Scientist: The target is a YhcH/YjgK/YiaL family protein from Lachnospiraceae: MIADSIKHITLYRGMQPYLDTAIDFLLKTDLSTLPDGKTVIDGDHVFVNVMEADLREAEGATFEYHKKYADLQINITGGEYWECTLSGETAEEYSEERDCGLMTGTPTCTGTLGNGRFTVFFPMEYHKPSCINGDCTHVRKAVIKIEVS

The starting design is an 84-residue minibinder: RRLSAALESFEILSVDGNNLTIRYRYKNGKRERILTVRVSDIEKAIKAGPDEAFQILESAKSDVQDPALQRVIIDAYQEWLRAQ

A model of the two together, with the target as the first chain:
Amino acid sequence: MIADSIKHITLYRGMQPYLDTAIDFLLKTDLSTLPDGKTVIDGDHVFVNVMEADLREAEGATFEYHKKYADLQINITGGEYWECTLSGETAEEYSEERDCGLMTGTPTCTGTLGNGRFTVFFPMEYHKPSCINGDCTHVRKAVIKIEVS
Amino acid sequence: RRLSAALESFEILSVDGNNLTIRYRYKNGKRERILTVRVSDIEKAIKAGPDEAFQILESAKSDVQDPALQRVIIDAYQEWLRAQ
Repeated sequence: MIADSIKHITLYRGMQPYLDTAIDFLLKTDLSTLPDGKTVIDGDHVFVNVMEADLREAEGATFEYHKKYADLQINITGGEYWECTLSGETAEEYSEERDCGLMTGTPTCTGTLGNGRFTVFFPMEYHKPSCINGDCTHVRKAVIKIEVS
Repeated sequence: RRLSAALESFEILSVDGNNLTIRYRYKNGKRERILTVRVSDIEKAIKAGPDEAFQILESAKSDVQDPALQRVIIDAYQEWLRAQ
């Protein structure tokens, strides 16, 4: 997983071809200008979902993971709390339709978004985004889906 | 009714206009949670069918973005309708 500031994002070039596409998009695009919903960046390989999110309590919520896409997550307004875990027990089997499975576990890494901070969760990395961060209970966010073949 | 494996309990408390109020608890959570969601979002998801339903719920303004809840809410609301 990656957790860093957008100011450092070019450090991550050369890891994955479609991650480079997402990095280039972020360097040339003001995310606050994007409409709600899906914006295509490169066919089904790279696209961004922009949404308003009411944040959830982290306690008891499950971790999610994907197999086809990595998630690059960044908040346009506000700053959500997130958790990541390295291991756990299956809570719900992976669904190819949703590209999503659910795990329980104890967080091993945590942080916050906002102020240009971003995360990248690669396939099979267990993550719990969109959690309440102190007085922050609502965000506007972008999730860039990045195919990892 | 099948619960997500992530949930210990799930119950519709009320349906009043466009407000569906549910109570649920995660298996590893310490407290019950109460959530109000828009019936109109759930009905859009049902009308769109299974291939598009989760995308519609992920775009909804609420806690419905939680993947553990998405499938259960649709099933529970349809079951509630049949019982009326």

How does it sit on the target?

Colleague: It has no reliably predicted placement. All the structures here, and the effects judged at their interfaces, are computed rather than measured.

Scientist: What does G29->S + D63->G do to the binder?

Colleague: It is predicted to improve binding greatly, and becomes the baseline. Both edits are in loops. S29 hydrogen-bonds to target E59, while G63 has no steady partner. Removing a negative charge may suit this acidic surface, but neither edit can be credited separately.

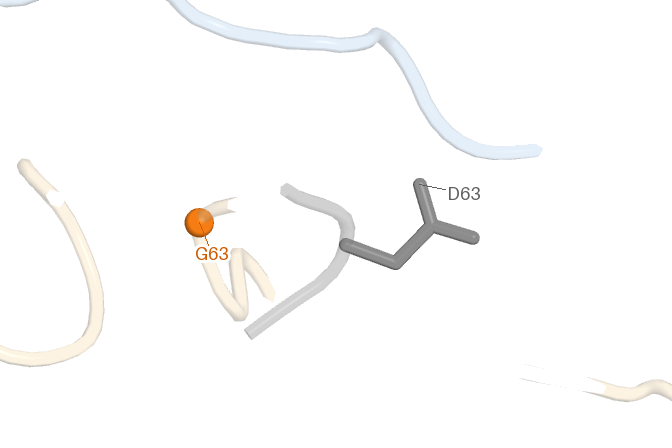
D63->G is shown with the old binder laid onto the new pose, the old side chain gray and the new orange; target residues, blue in close-ups, are too distant to appear. These views use one predicted model apiece and draw its polar contacts as dashes; some don't hold up in repeat predictions, and the text doesn't count them.

Scientist: And R33->H + P50->H?

Colleague: That variant scores far below the baseline. In strand 3, R33 forms salt bridges with target E57 and E59 and hydrogen-bonds to the E59 backbone. Histidine, shorter and mostly neutral, only rests against E57, and binder S29 also loses its bond. These losses probably outweigh the hydrogen bond that loop residue H50 adds to target E97.

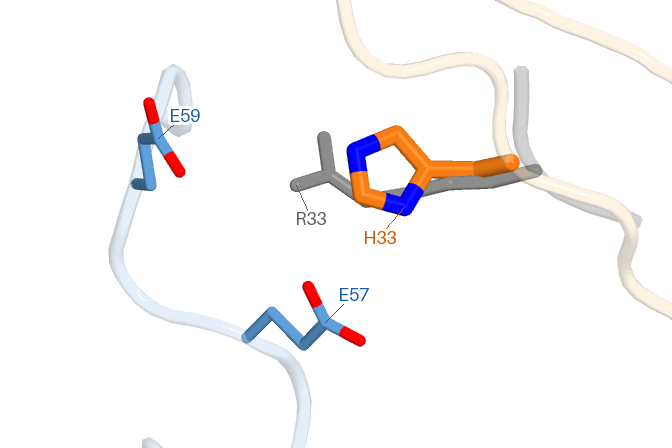
R33->H is shown with target E57 and E59.

Scientist: What about A5->V?

Colleague: The predicted effect is negative. Loop residue A5 lies against target A91, their backbones joined by a hydrogen bond. Valine keeps the touch but loses the bond, and the binder sheds packing on target E92 and M51. Its branched side chain may disturb the backbone's fit.

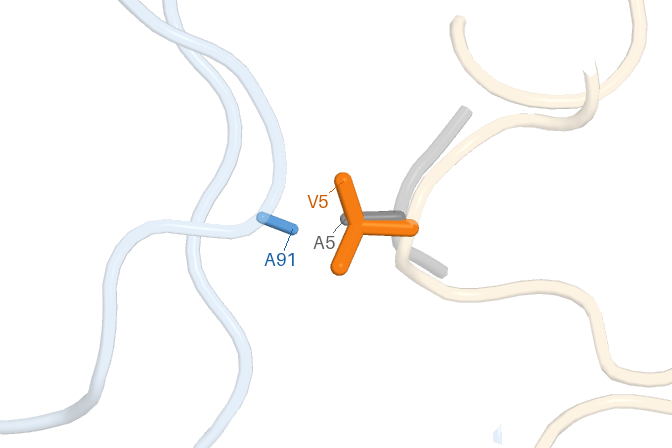
A5->V appears beside target A91.

Scientist: How does F54->Y + S62->G fare?

Colleague: It is predicted to bind more tightly, and both edits carry forward. In helix 2, Y54 leans on target R98 as phenylalanine did. In the loop, S62 only grazed target D54, whereas G62 bonds to it through the backbone, perhaps helped by glycine's flexibility. Some packing on target M51 and E64 is lost.

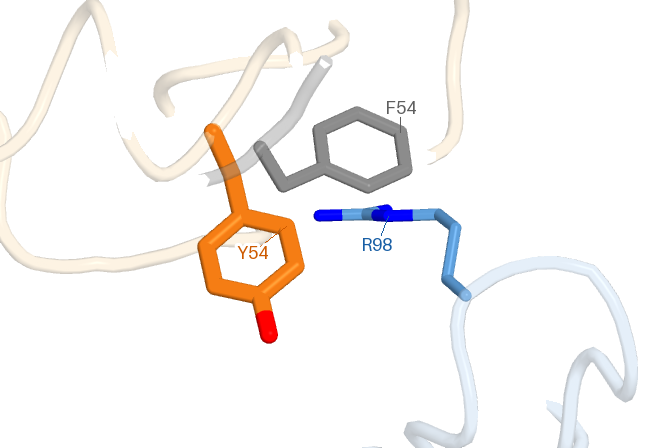
F54->Y is shown with target R98.

Scientist: What happens with E58->R?

Colleague: It scores above the baseline and is kept. This helix 2 position held a negative charge near target E64. Arginine replaces that likely repulsion with a salt bridge, which plausibly explains the gain.

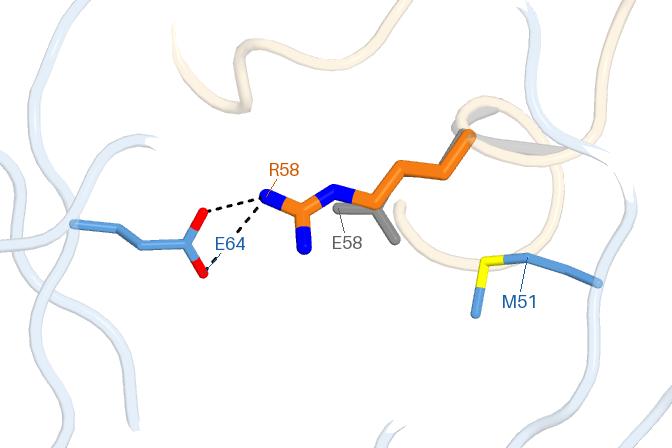
E58->R appears with target M51 and E64.

Scientist: And Y54->F on its own?

Colleague: Predicted binding is essentially unchanged, so Y54 stays. In the current baseline, tyrosine both touches and hydrogen-bonds to target R98. Phenylalanine keeps only the packing, so the ring seems sufficient. That suggests S62->G mattered more in the earlier pair.

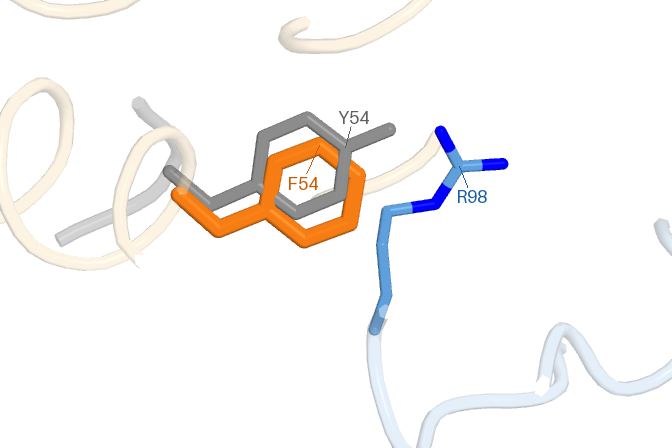
Y54->F is drawn beside target R98.

Scientist: What about A6->L + P50->K?

Colleague: The pair is predicted to impair binding severely. Loop residue A6 skims target T62, A91 and T104. Leucine presses against T62 and A91, while binder A5 loses its hold on A91 and binder D66 its packing on T62. K50 touches target E97, as proline did. Crowding by leucine is plausible, though lysine may contribute.

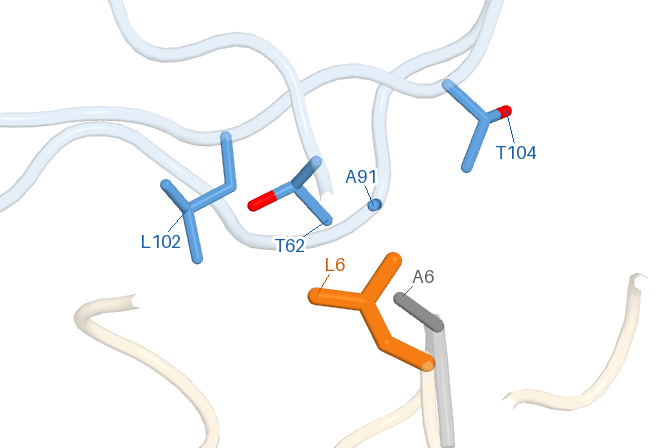
A6->L is shown among target T62, A91, L102 and T104.

Scientist: How about R71->I?

Colleague: It scores about level with the baseline and is not adopted. In helix 3, isoleucine preserves arginine's packing against target E92 but gives up the salt bridge. Binder R2 forms one with E92 instead, which may compensate.

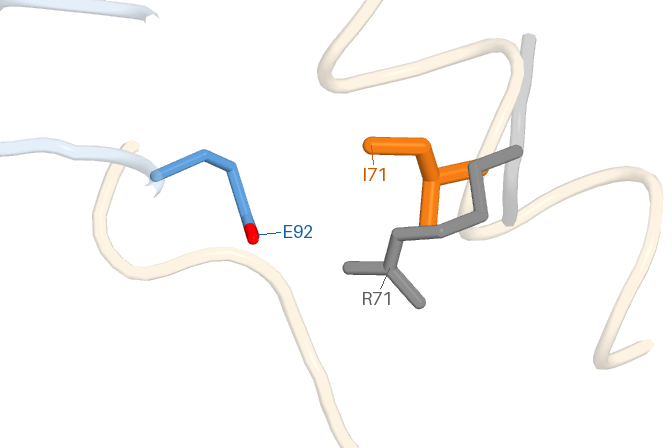
R71->I appears next to target E92.

Scientist: And A6->L + G62->A?

Colleague: The predicted effect is strongly negative. A62 retains the backbone bond to target D54, but L6 again pushes against target T62 and A91, and binder A5 again lets go of A91. Binder R58 also approaches the like-charged target R56. The repeated pattern suggests leucine is too bulky here, although no variant isolates it.

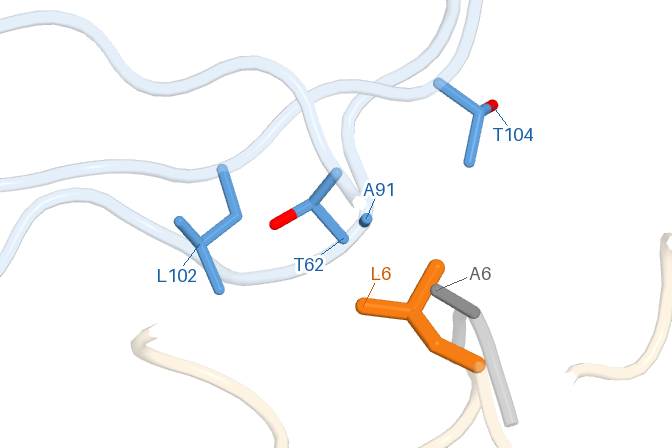
A6->L is drawn with target T62, A91, L102 and T104.

Scientist: What does R58->E + R71->N do?

Colleague: That variant is predicted to bind more weakly. E58 puts a negative charge back beside target E64. N71 trades the salt bridge with target E92 for hydrogen bonds to E92 and R98, and binder A5 loses its backbone bond. The earlier single edits make the charge reversal the likelier cause.

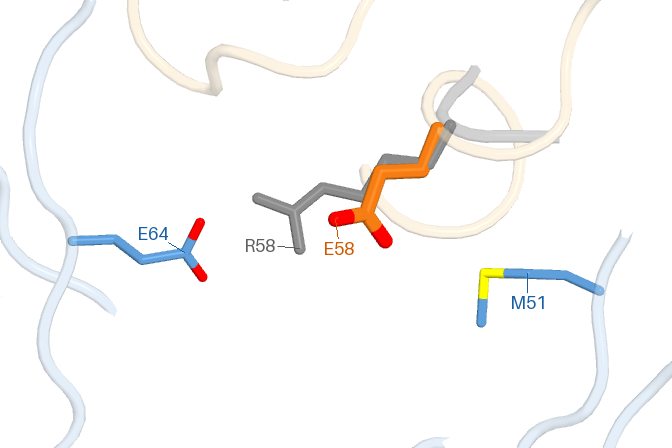
R58->E is shown with target M51 and E64.

Scientist: How does A5->L + D66->S compare?

Colleague: It scores far below the baseline. L5 keeps both the packing and the backbone bond with target A91. Loop residue D66 sat against target T62, bonding to its side chain and backbone, whereas serine bonds to target R56 instead. Losing that grip probably matters, despite new bonds from binder Q65, but leucine may share the cost.

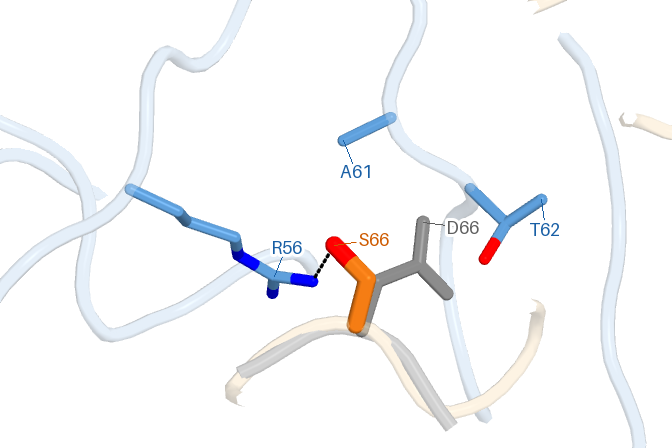
D66->S appears with target R56, A61 and T62.

Scientist: And Y26->A + Q65->G?

Colleague: Binding is predicted to be much weaker. In strand 2, Y26 covers target G60 and A61, while alanine reaches only G60. Loop residue Q65 bonds to the target's D54 backbone and lies against R56 and S130, while glycine offers just a backbone bond to R56. Binder R31 and R33 also lose their salt bridges to target E57, so trimming these side chains may unsettle the wider interface.

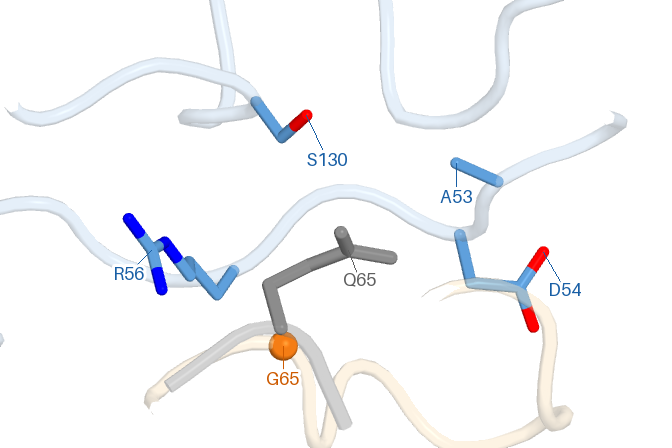
Q65->G is shown among target A53, D54, R56 and S130.

Scientist: What about A6->S + G62->P?

Colleague: The predicted effect is positive, making this the new baseline. Where alanine made only glancing contact, S6 nestles against target T62 and hydrogen-bonds to it. P62 gives up the backbone bond to target D54, but binder G63 takes it over. Binder D66 gains a salt bridge with target R56, and binder P67 meets target E64. The small hydroxyl side chain, a stiffer loop, or both could be responsible.

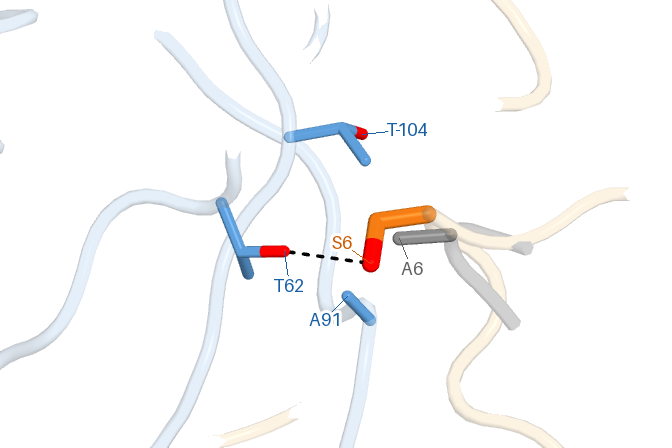
A6->S is drawn with target T62, A91 and T104.

Scientist: What happens with N28->D + A60->T?

Colleague: These loop edits are predicted to impair binding greatly. Before and after, position 28 only brushes target E59 and G60, and position 60 target D54, so their own contacts don't explain it. Aspartate might be repelled by E59. Elsewhere, binder S4 and S6 lose their hydrogen bonds to target E92 and T62.

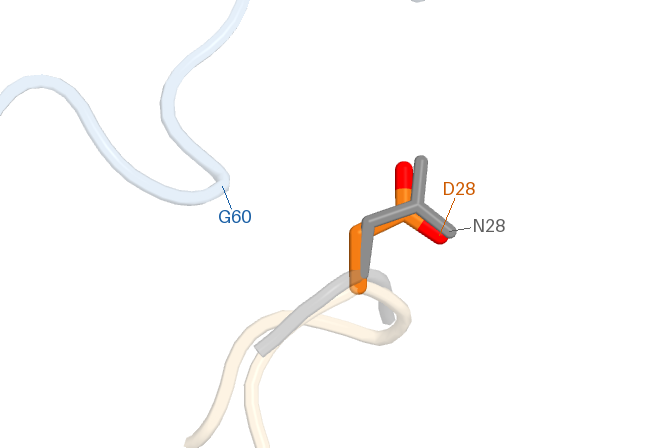
N28->D appears near target G60.

Scientist: And R33->L + Q55->Y?

Colleague: It scores below the baseline. Leucine touches target E57 but cannot reproduce arginine's salt bridges to E57 and E59. In helix 2, Y55 rests on target N49 and M51, as glutamine did. Binder A5 and S6 also lose their hydrogen bonds. The missing charge is a likely cause, consistent with the histidine variant.

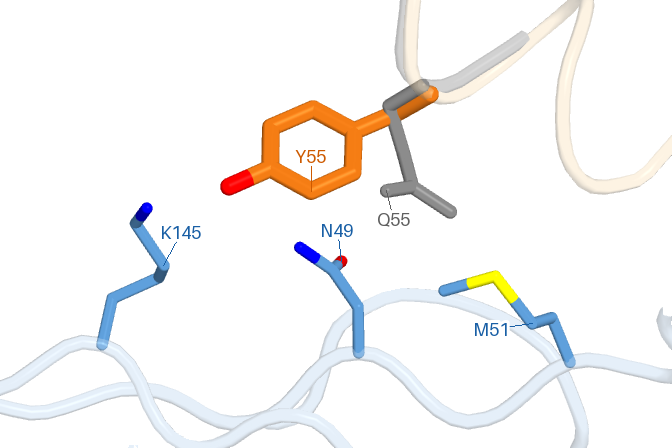
Q55->Y is shown with target N49, M51 and K145.

Scientist: How does N28->Y + R71->E fare?

Colleague: The predicted effect is large and negative. Y28 reaches target T104, and E71 switches the salt bridge from target E92 to R98. Meanwhile, binder S4, A5 and S6 all lose hydrogen bonds to the target. The new contacts may come at the price of dislodging that loop, through either edit or both.

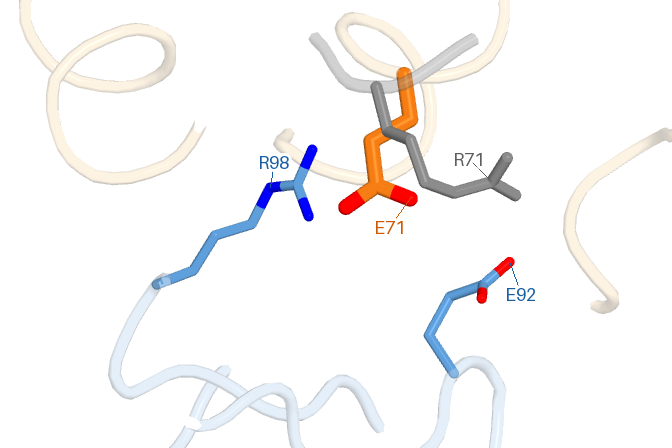
R71->E is drawn with target E92 and R98.

Scientist: Which design comes out best overall?

Colleague: The one carrying A6->S + G29->S + F54->Y + E58->R + S62->P + D63->G relative to the start. It scores far above the starting design and has a confidently predicted interface.

Its sequence is: RRLSASLESFEILSVDGNNLTIRYRYKNSKRERILTVRVSDIEKAIKAGPDEAYQILRSAKPGVQDPALQRVIIDAYQEWLRAQ

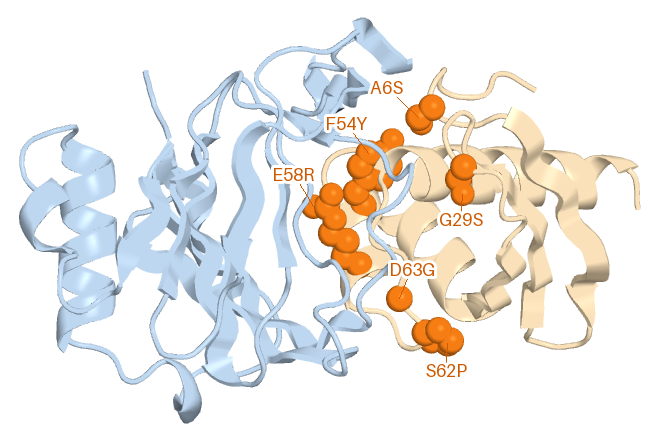
The whole final complex is shown with the target pale blue, the binder pale orange and the side chains that differ from the start as orange spheres.

Scientist: So what does this target want from a binder?

Colleague: The predictions favor positive charge facing its glutamates. The clearest case is binder R58 against target E64. Binder R31 and R33 engage target E57, with R33 and S29 holding target E59.

They also favor a close fit around target A91 and T62, with binder A5 pairing backbones and the short polar side chains of S6 and D66 supplying hydrogen bonds. Binder Y26 and Q65 appear to need their reach, while the loop containing P62 and G63 offers its backbone to target D54. There is more freedom at binder position 54, where either tyrosine or phenylalanine suits target R98, and at 71, which tolerates isoleucine.

They disfavor glutamate at binder position 58 and valine at 5. On the less certain evidence of paired edits, they also argue against bulk at 6, replacing R33 or D66, and trimming Y26 and Q65.